How does a binder cover two large, greasy tryptophans while accommodating the acidic and basic side chains around them? That was the problem posed by this site on a DUF985 domain-containing protein from Brevundimonas.

The target sequence: MDFTVEEVIGNLGLQALDDGVWERAMAAAGGAEPCGVVSAYRLLTPEASHDWRAVEAEELWTVYMGAALEVELATEAGVRLETLTAGSGRWLTVPEGGWIRTRAIGGWCLAGRIGPVQGVGLS

The starting nanobody: QVQLQESGGGLVQAGGSLRLSCATSTHNLNKYAFAWFRQAPGKEREFVAVLIPKFGVTDYANSVKNRFTISRDNAKNTVYLQMNSLKPEDTAVYYCAAAYVRSGSFKDPDKVNWGQGTQVTVSS

Co-folded model of the target and the binder:
């Protein structure tokens, strides 16, 4: 079963976040909070090269559909490479203070991200 | 805000080598992540290499892997890009970039500082 990128964007109402990356954050119950944590659908394509970024607060990542997501996580303990796949049910914890890079491998990847609200233009 | 000054660009024959330098104003390279980006005429700026000194991380774009090496000299507060086996496709302006290690991002213009760039031209 293969959906096109355009079908995924349309079906889930995703908004462009960056080159090759679309997202829709799902509203938290009760609206905005000062320490808000959101759950978001994030569509990544292999063309989207998410550069390394600092992780300022804990994030959780999973893959719902499509290709695998590689997550490189750098901390003082070293660098880990994690691969998340659709159907595994696995959520990866990315700790505050680390650096992360995410890449869709071989096709588009619909990931879930739980973490702080990210601004427009962030990867 | 950290200031960055690139040098070492120039004209080189295909198959040759160059080393770019990025002099930084910081007294502690571990406060930052550093990257090299490049931009060819008519193209968007593209990632080349990253160094996160605090964690000992280096990483490279696939197109330069095994040919380019990012490194640093703590005594000189300088980051380098050694470019070997150069190809005409490597012709571009090369930019050094720095982002604060605790909060930075190379995609967020508010969280990255750029140098002025240095031209690299690889003749066939």
């Amino acid at each position: 079963m293969d959906f096109t990128v355009e079908e995924v964007i349309g079906n889930l109402g995703l908004q462009a976040l960056d080159d090759g990356v679309w997202e829709r954050a799902m509203a938290a119950a009760g609206g905005a909070e000062p320490c808000g944590v959101v759950s978001a659908y994030r569509l990544l394509t292999p063309e989207a090269s998410h550069d390394w970024r600092a992780v300022e607060a804990e994030e959780l990542w999973t893959v719902y559909m499509g290709a695998a997501l590689e997550v490189e996580l750098a901390t003082e303990a070293g660098v880990r490479l994690e691969t998340l796949t659709a159907g595994s049910g696995r959520w990866l914890t990315v700790p505050e203070g680390g650096w992360i890079r995410t890449r869709a491998i071989g096709g588009w990847c619909l990931a879930g991200r739980i973490g702080p609200v990210q601004g427009v233009g962030l990867s | 805000q950290v200031q960055l000054q690139e040098s070492g660009g120039g004209l080189v024959q295909a198959g040759g080598s160059l080393r770019l330098s990025c002099a930084t104003s910081t007294h502690n390279l571990n406060k930052y992540a550093f990257a090299w980006f490049r931009q060819a005429p008519g193209k968007e700026r593209e990632f080349v290499a990253v160094l996160i000194p605090k964690f000992g991380v280096t990483d490279y774009a696939n197109s330069v892997k095994n040919r380019f090496t990012i490194s640093r000299d703590n005594a000189k507060n300088t980051v380098y890009l050694q470019m070997n086996s150069l190809k005409p496709e490597d012709t571009a302006v090369y930019y050094c970039a720095a982002a604060y290690v605790r909060s930075g991002s190379f995609k967020d213009p508010d969280k990255v500082n750029w140098g002025q760039g240095t031209q690299v031209t690889v003749s066939s």

Numbering runs sequentially along each chain, without an antibody scheme. Every structure and change in binding here was computed, and none was measured. Each variant was built on the best design so far, the incumbent, and compared with it.

## Variant 1

With F106Y and K107S in CDR3, predicted binding was far weaker. F106 had grazed target D51, W52 and W99, while K107 had rested against target D51 and S123. The variant could not be placed reliably, leaving the cause unclear.

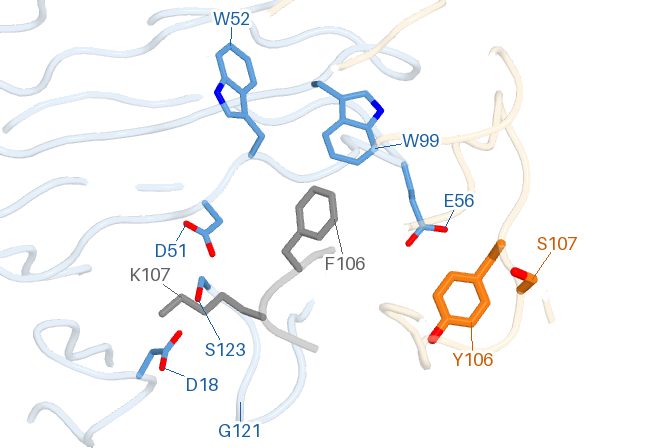
K107S and F106Y overlaid on the earlier pose near target D51, W52 and W99, with old side chains gray, new ones orange and target residues blue. Dashes in these pictures mark polar contacts in a single prediction; the text follows the consensus of the predictions, so the two can differ.

## Variant 2

V101F with K107N was predicted to improve binding, and became the incumbent. Like valine, F101 lay against target W99 and hydrogen-bonded to it through the backbone, though its ring probably offered more surface. N107 gave up target S123 but gained a hydrogen bond to target D51's backbone. Together, the swaps apparently outweighed a lost salt bridge between binder K111 and target E56.

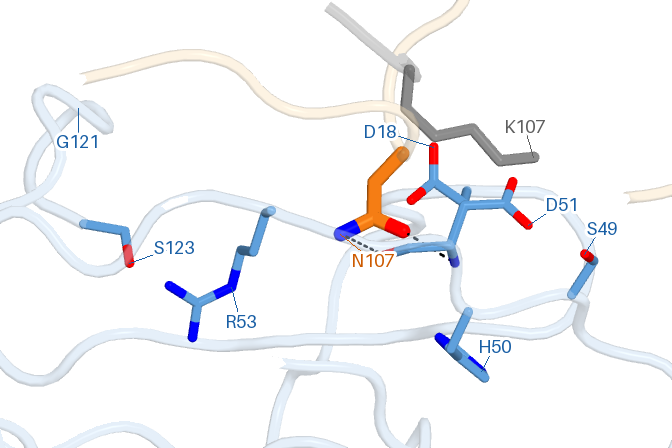
K107N beside target S49, D51 and R53.

## Variant 3

F101W and F106W sharply decreased predicted affinity. In the incumbent, both phenylalanines touched target W99, and F106 also met target W52, with a hydrogen bond between their backbones. No dependable complex emerged; perhaps tryptophan was too bulky at one position or both.

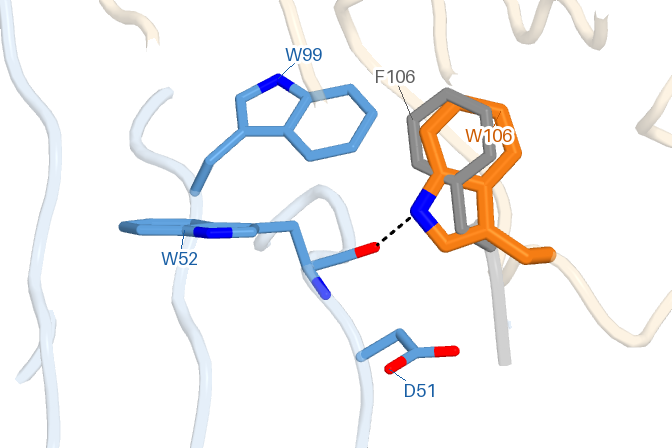
F106W with target D51, W52 and W99.

## Variant 4

The variant carrying F101L and F106Y was expected to be a much weaker binder. One swap removed a ring beside target W99, and the other added a hydroxyl near both target tryptophans. Without a trustworthy structure, neither could be singled out.

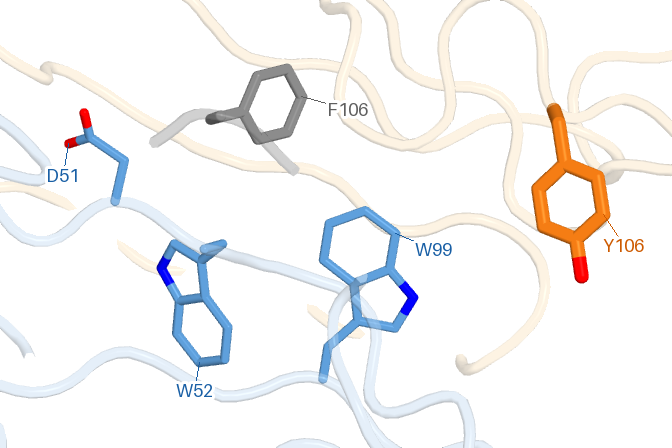
F106Y superimposed on the earlier pose, beside target D51, W52 and W99.

## Variant 5

I52L in CDR2 and G104Q in CDR3 were predicted to impair binding severely. Binder I52 had touched target W99, and G104 had shared a backbone hydrogen bond with target A54. The new placement was uncertain, but so close an approach may have left little room for glutamine.

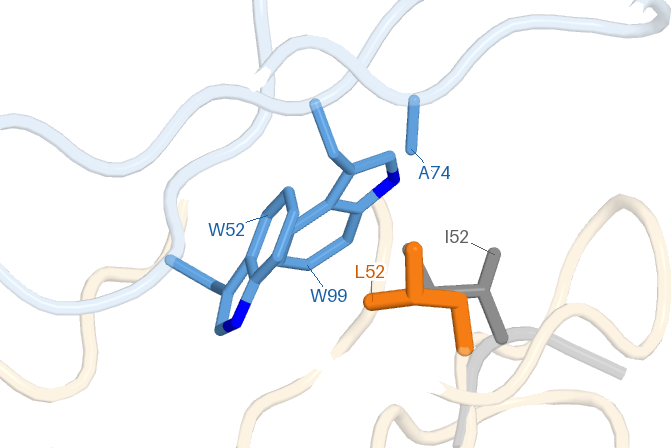
I52L among target W52, A74 and W99.

## Variant 6

Predicted affinity increased with I52F and F55L, and both CDR2 swaps were carried forward. Where isoleucine had reached only target W99, F52 also met target W52 and A74, plausibly filling the hydrophobic space between them. L55 kept phenylalanine's contacts with target A74, T75 and E76, and binder D59 picked up target V79.

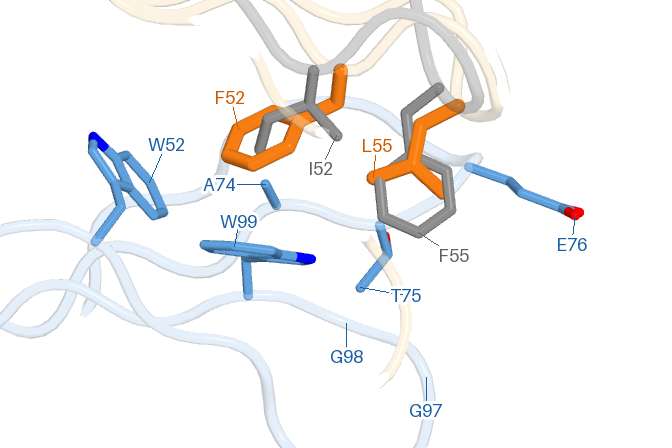
I52F and F55L facing target W52, A74, T75, E76 and W99.

## Variant 7

After G104L and P109R, the nanobody was predicted to bind far worse. P109 had made no consistent target contact, whereas G104 had bonded to target A54's backbone. No reliable arrangement was found, so crowding by leucine and a loop loosened by losing proline both remained guesses.

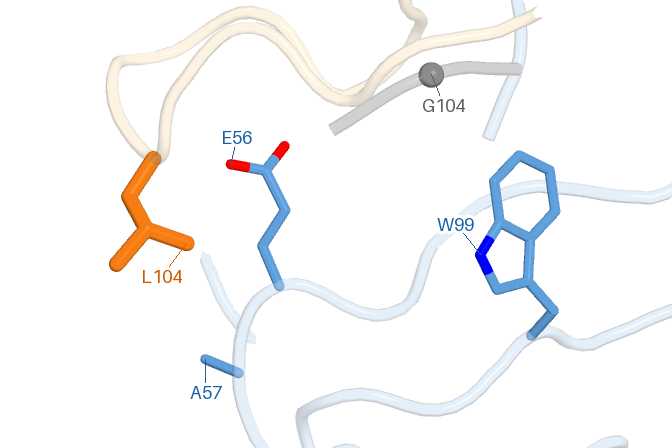
G104L overlaid on the earlier pose, near target E56, A57 and W99.

## Variant 8

A33M and V50W made predicted binding much weaker. Both larger residues gained partners: M33 added target W52 to W99, and W50 added target V79 to W52. Yet framework F37 lost target D51, and framework F47 lost target W52 and R101. The extra bulk may have pushed the framework away.

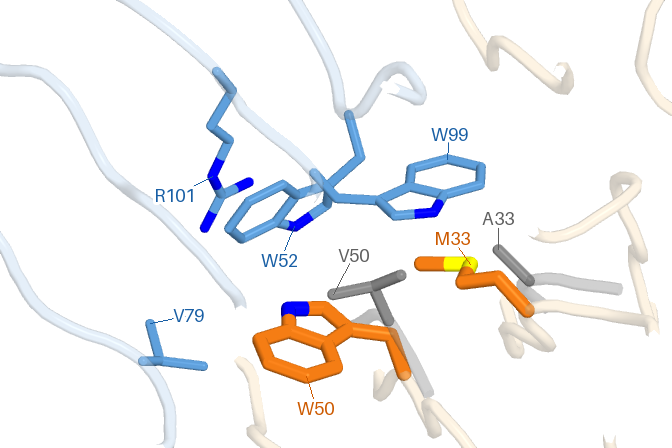
A33M and V50W against target W52, V79, W99 and R101.

## Variant 9

Pairing A33V with F106Y greatly decreased predicted affinity. V33 still touched target W99, but Y106 lost both target tryptophans and the backbone hydrogen bond, while binder S103 left target E56. Every variant containing F106Y had fared badly, suggesting an unwelcome hydroxyl, although that swap was never made alone.

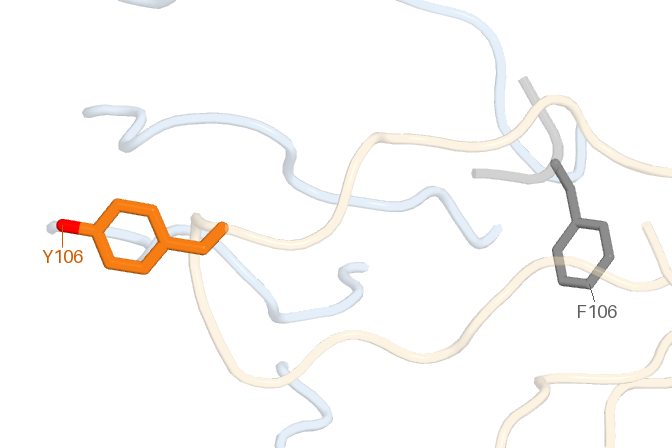
F106Y with the old binder overlaid on the new pose and no target residue near enough to draw.

## Variant 10

Two charge reversals, D59R and D108K, were predicted to impair binding heavily. D59 had sat near the like-charged target E72, but also against target W52 and V79. In an altered binding orientation, R59 instead touched target G78 and hydrogen-bonded to target E76's backbone. Position 108, previously without a consistent partner, only skimmed target E56 and G119. Any relief of repulsion apparently failed to repay the rearrangement.

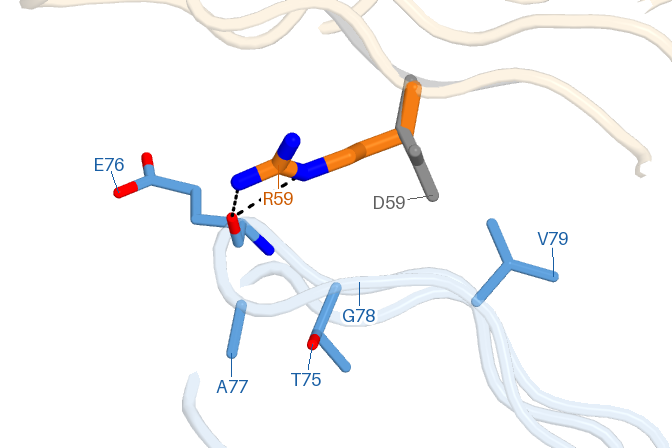
D59R near target E76, G78 and V79, with the old binder overlaid on the new pose.

## Variant 11

With V50W and S103N, a far weaker binder was expected. N103 retained target E56, while W50 spread beyond target W52 to A74 and W99. Binder F52 shifted from target W52 toward T75 and E76, and binder L55 lost target A74 and T75. Again, tryptophan seemed to displace its neighbors.

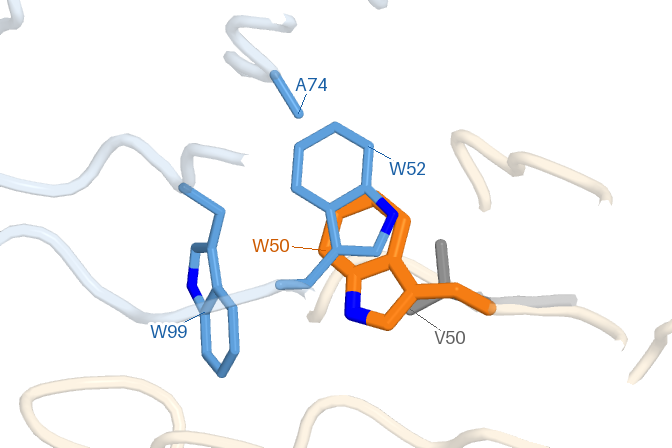
V50W alongside target W52, A74 and W99.

## Variant 12

S103R and N107K left predicted binding essentially unchanged, so the incumbent stayed. R103 touched target E56 as serine had, without forming a salt bridge. K107 traded target D51 for a salt bridge to target D18 and a hydrogen bond to target S49's backbone. Binder D59 also paired with target R101, but the exchanges apparently balanced out.

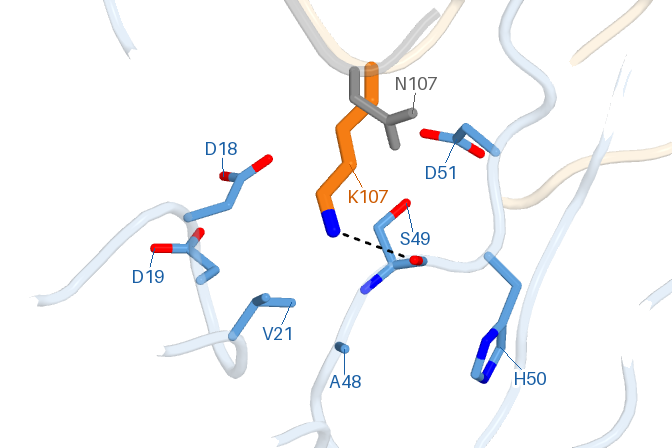
N107K near target D18, S49 and D51.

## Variant 13

Predicted affinity decreased steeply with V57I and A99R. I57 added target A74 to G78, binder residue 99 still only brushed target W99, and binder D59 gained a salt bridge to target R101. These contacts did not explain the loss.

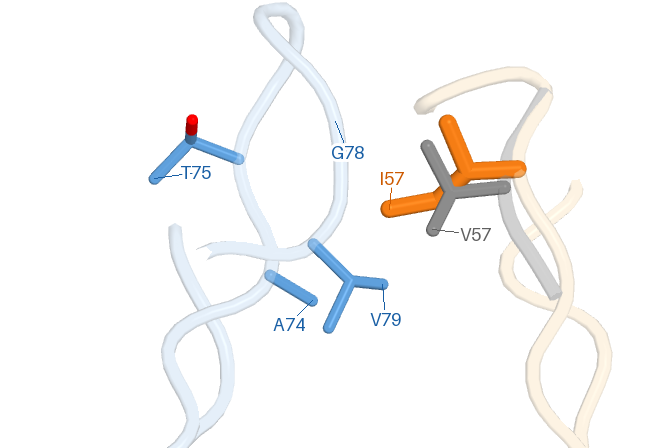
V57I beside target A74, T75, G78 and V79.

## Variant 14

L55F combined with G104P was predicted to bind much worse. F55 kept target A74, T75 and E76, and P104 preserved the backbone bond to target A54, but binder S103 lost target E56. Proline may have strained the loop, though the restored phenylalanine could also have contributed.

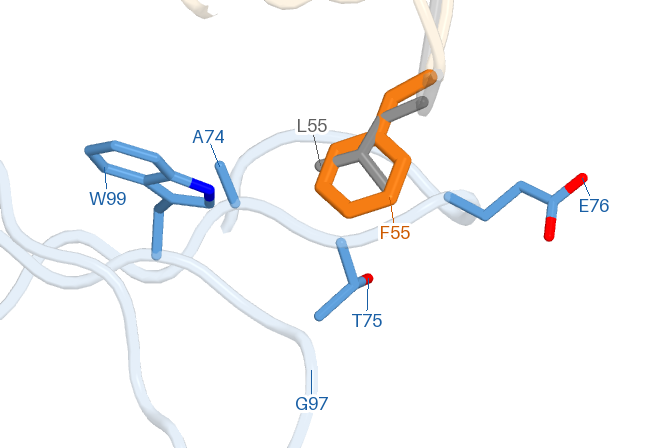
L55F next to target A74, T75 and E76.

## Variant 15

Y100W and N107L made little difference to predicted affinity and were not kept. Either ring at position 100 scarcely reached target W99. L107 lost the hydrogen bond to target D51 but lay against target S49, D51 and R53, while binder D59 gained a salt bridge to target R101, perhaps compensating.

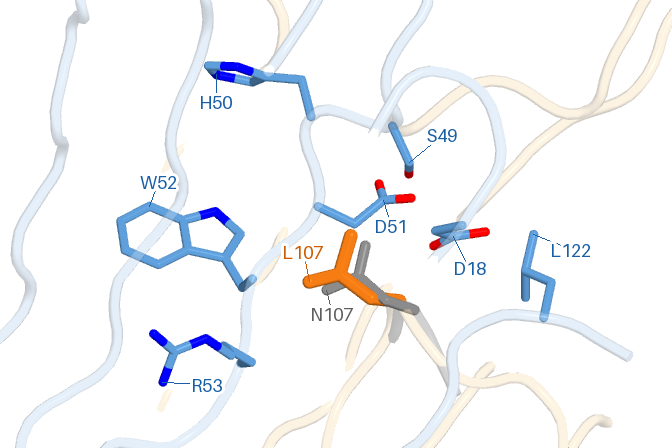
N107L among target S49, D51 and R53.

## What the predictions favored

The best design, variant 6, carried I52F, F55L, V101F and K107N. Its interface was modelled with confidence, and its predicted binding was far stronger than the starting nanobody's.

Its sequence: QVQLQESGGGLVQAGGSLRLSCATSTHNLNKYAFAWFRQAPGKEREFVAVLFPKLGVTDYANSVKNRFTISRDNAKNTVYLQMNSLKPEDTAVYYCAAAYFRSGSFNDPDKVNWGQGTQVTVSS

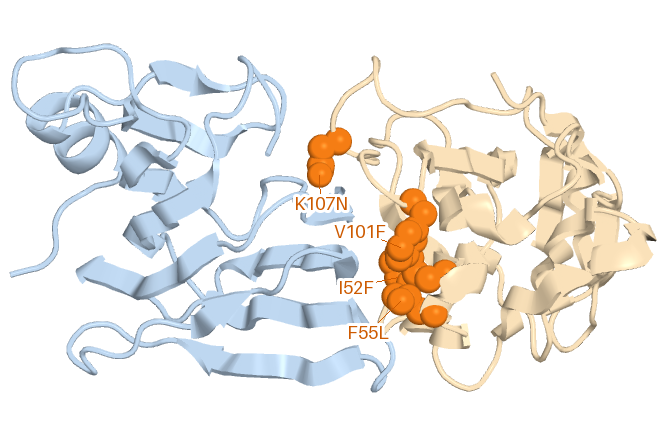
The whole final complex, with the target pale blue, the binder pale orange and side chains changed from the start as orange spheres.

The predictions favored phenylalanines at binder positions 52, 101 and 106 around target W52 and W99, supported by small residues at 33 and 50 and by framework F37 and F47. Leucine suited position 55, against target A74 to E76. Binder G104 and F106 anchored CDR3 through backbone hydrogen bonds to target A54 and W52. Position 107 seemed more forgiving, accommodating asparagine, lysine or leucine.

Because swaps came in pairs, individual blame remained an inference. Still, the predictions argued against enlarging binder 33 or 50, replacing G104, putting tyrosine or tryptophan at 106, or making both 59 and 108 positive. They favored covering the target's tryptophans closely without dislodging neighboring contacts.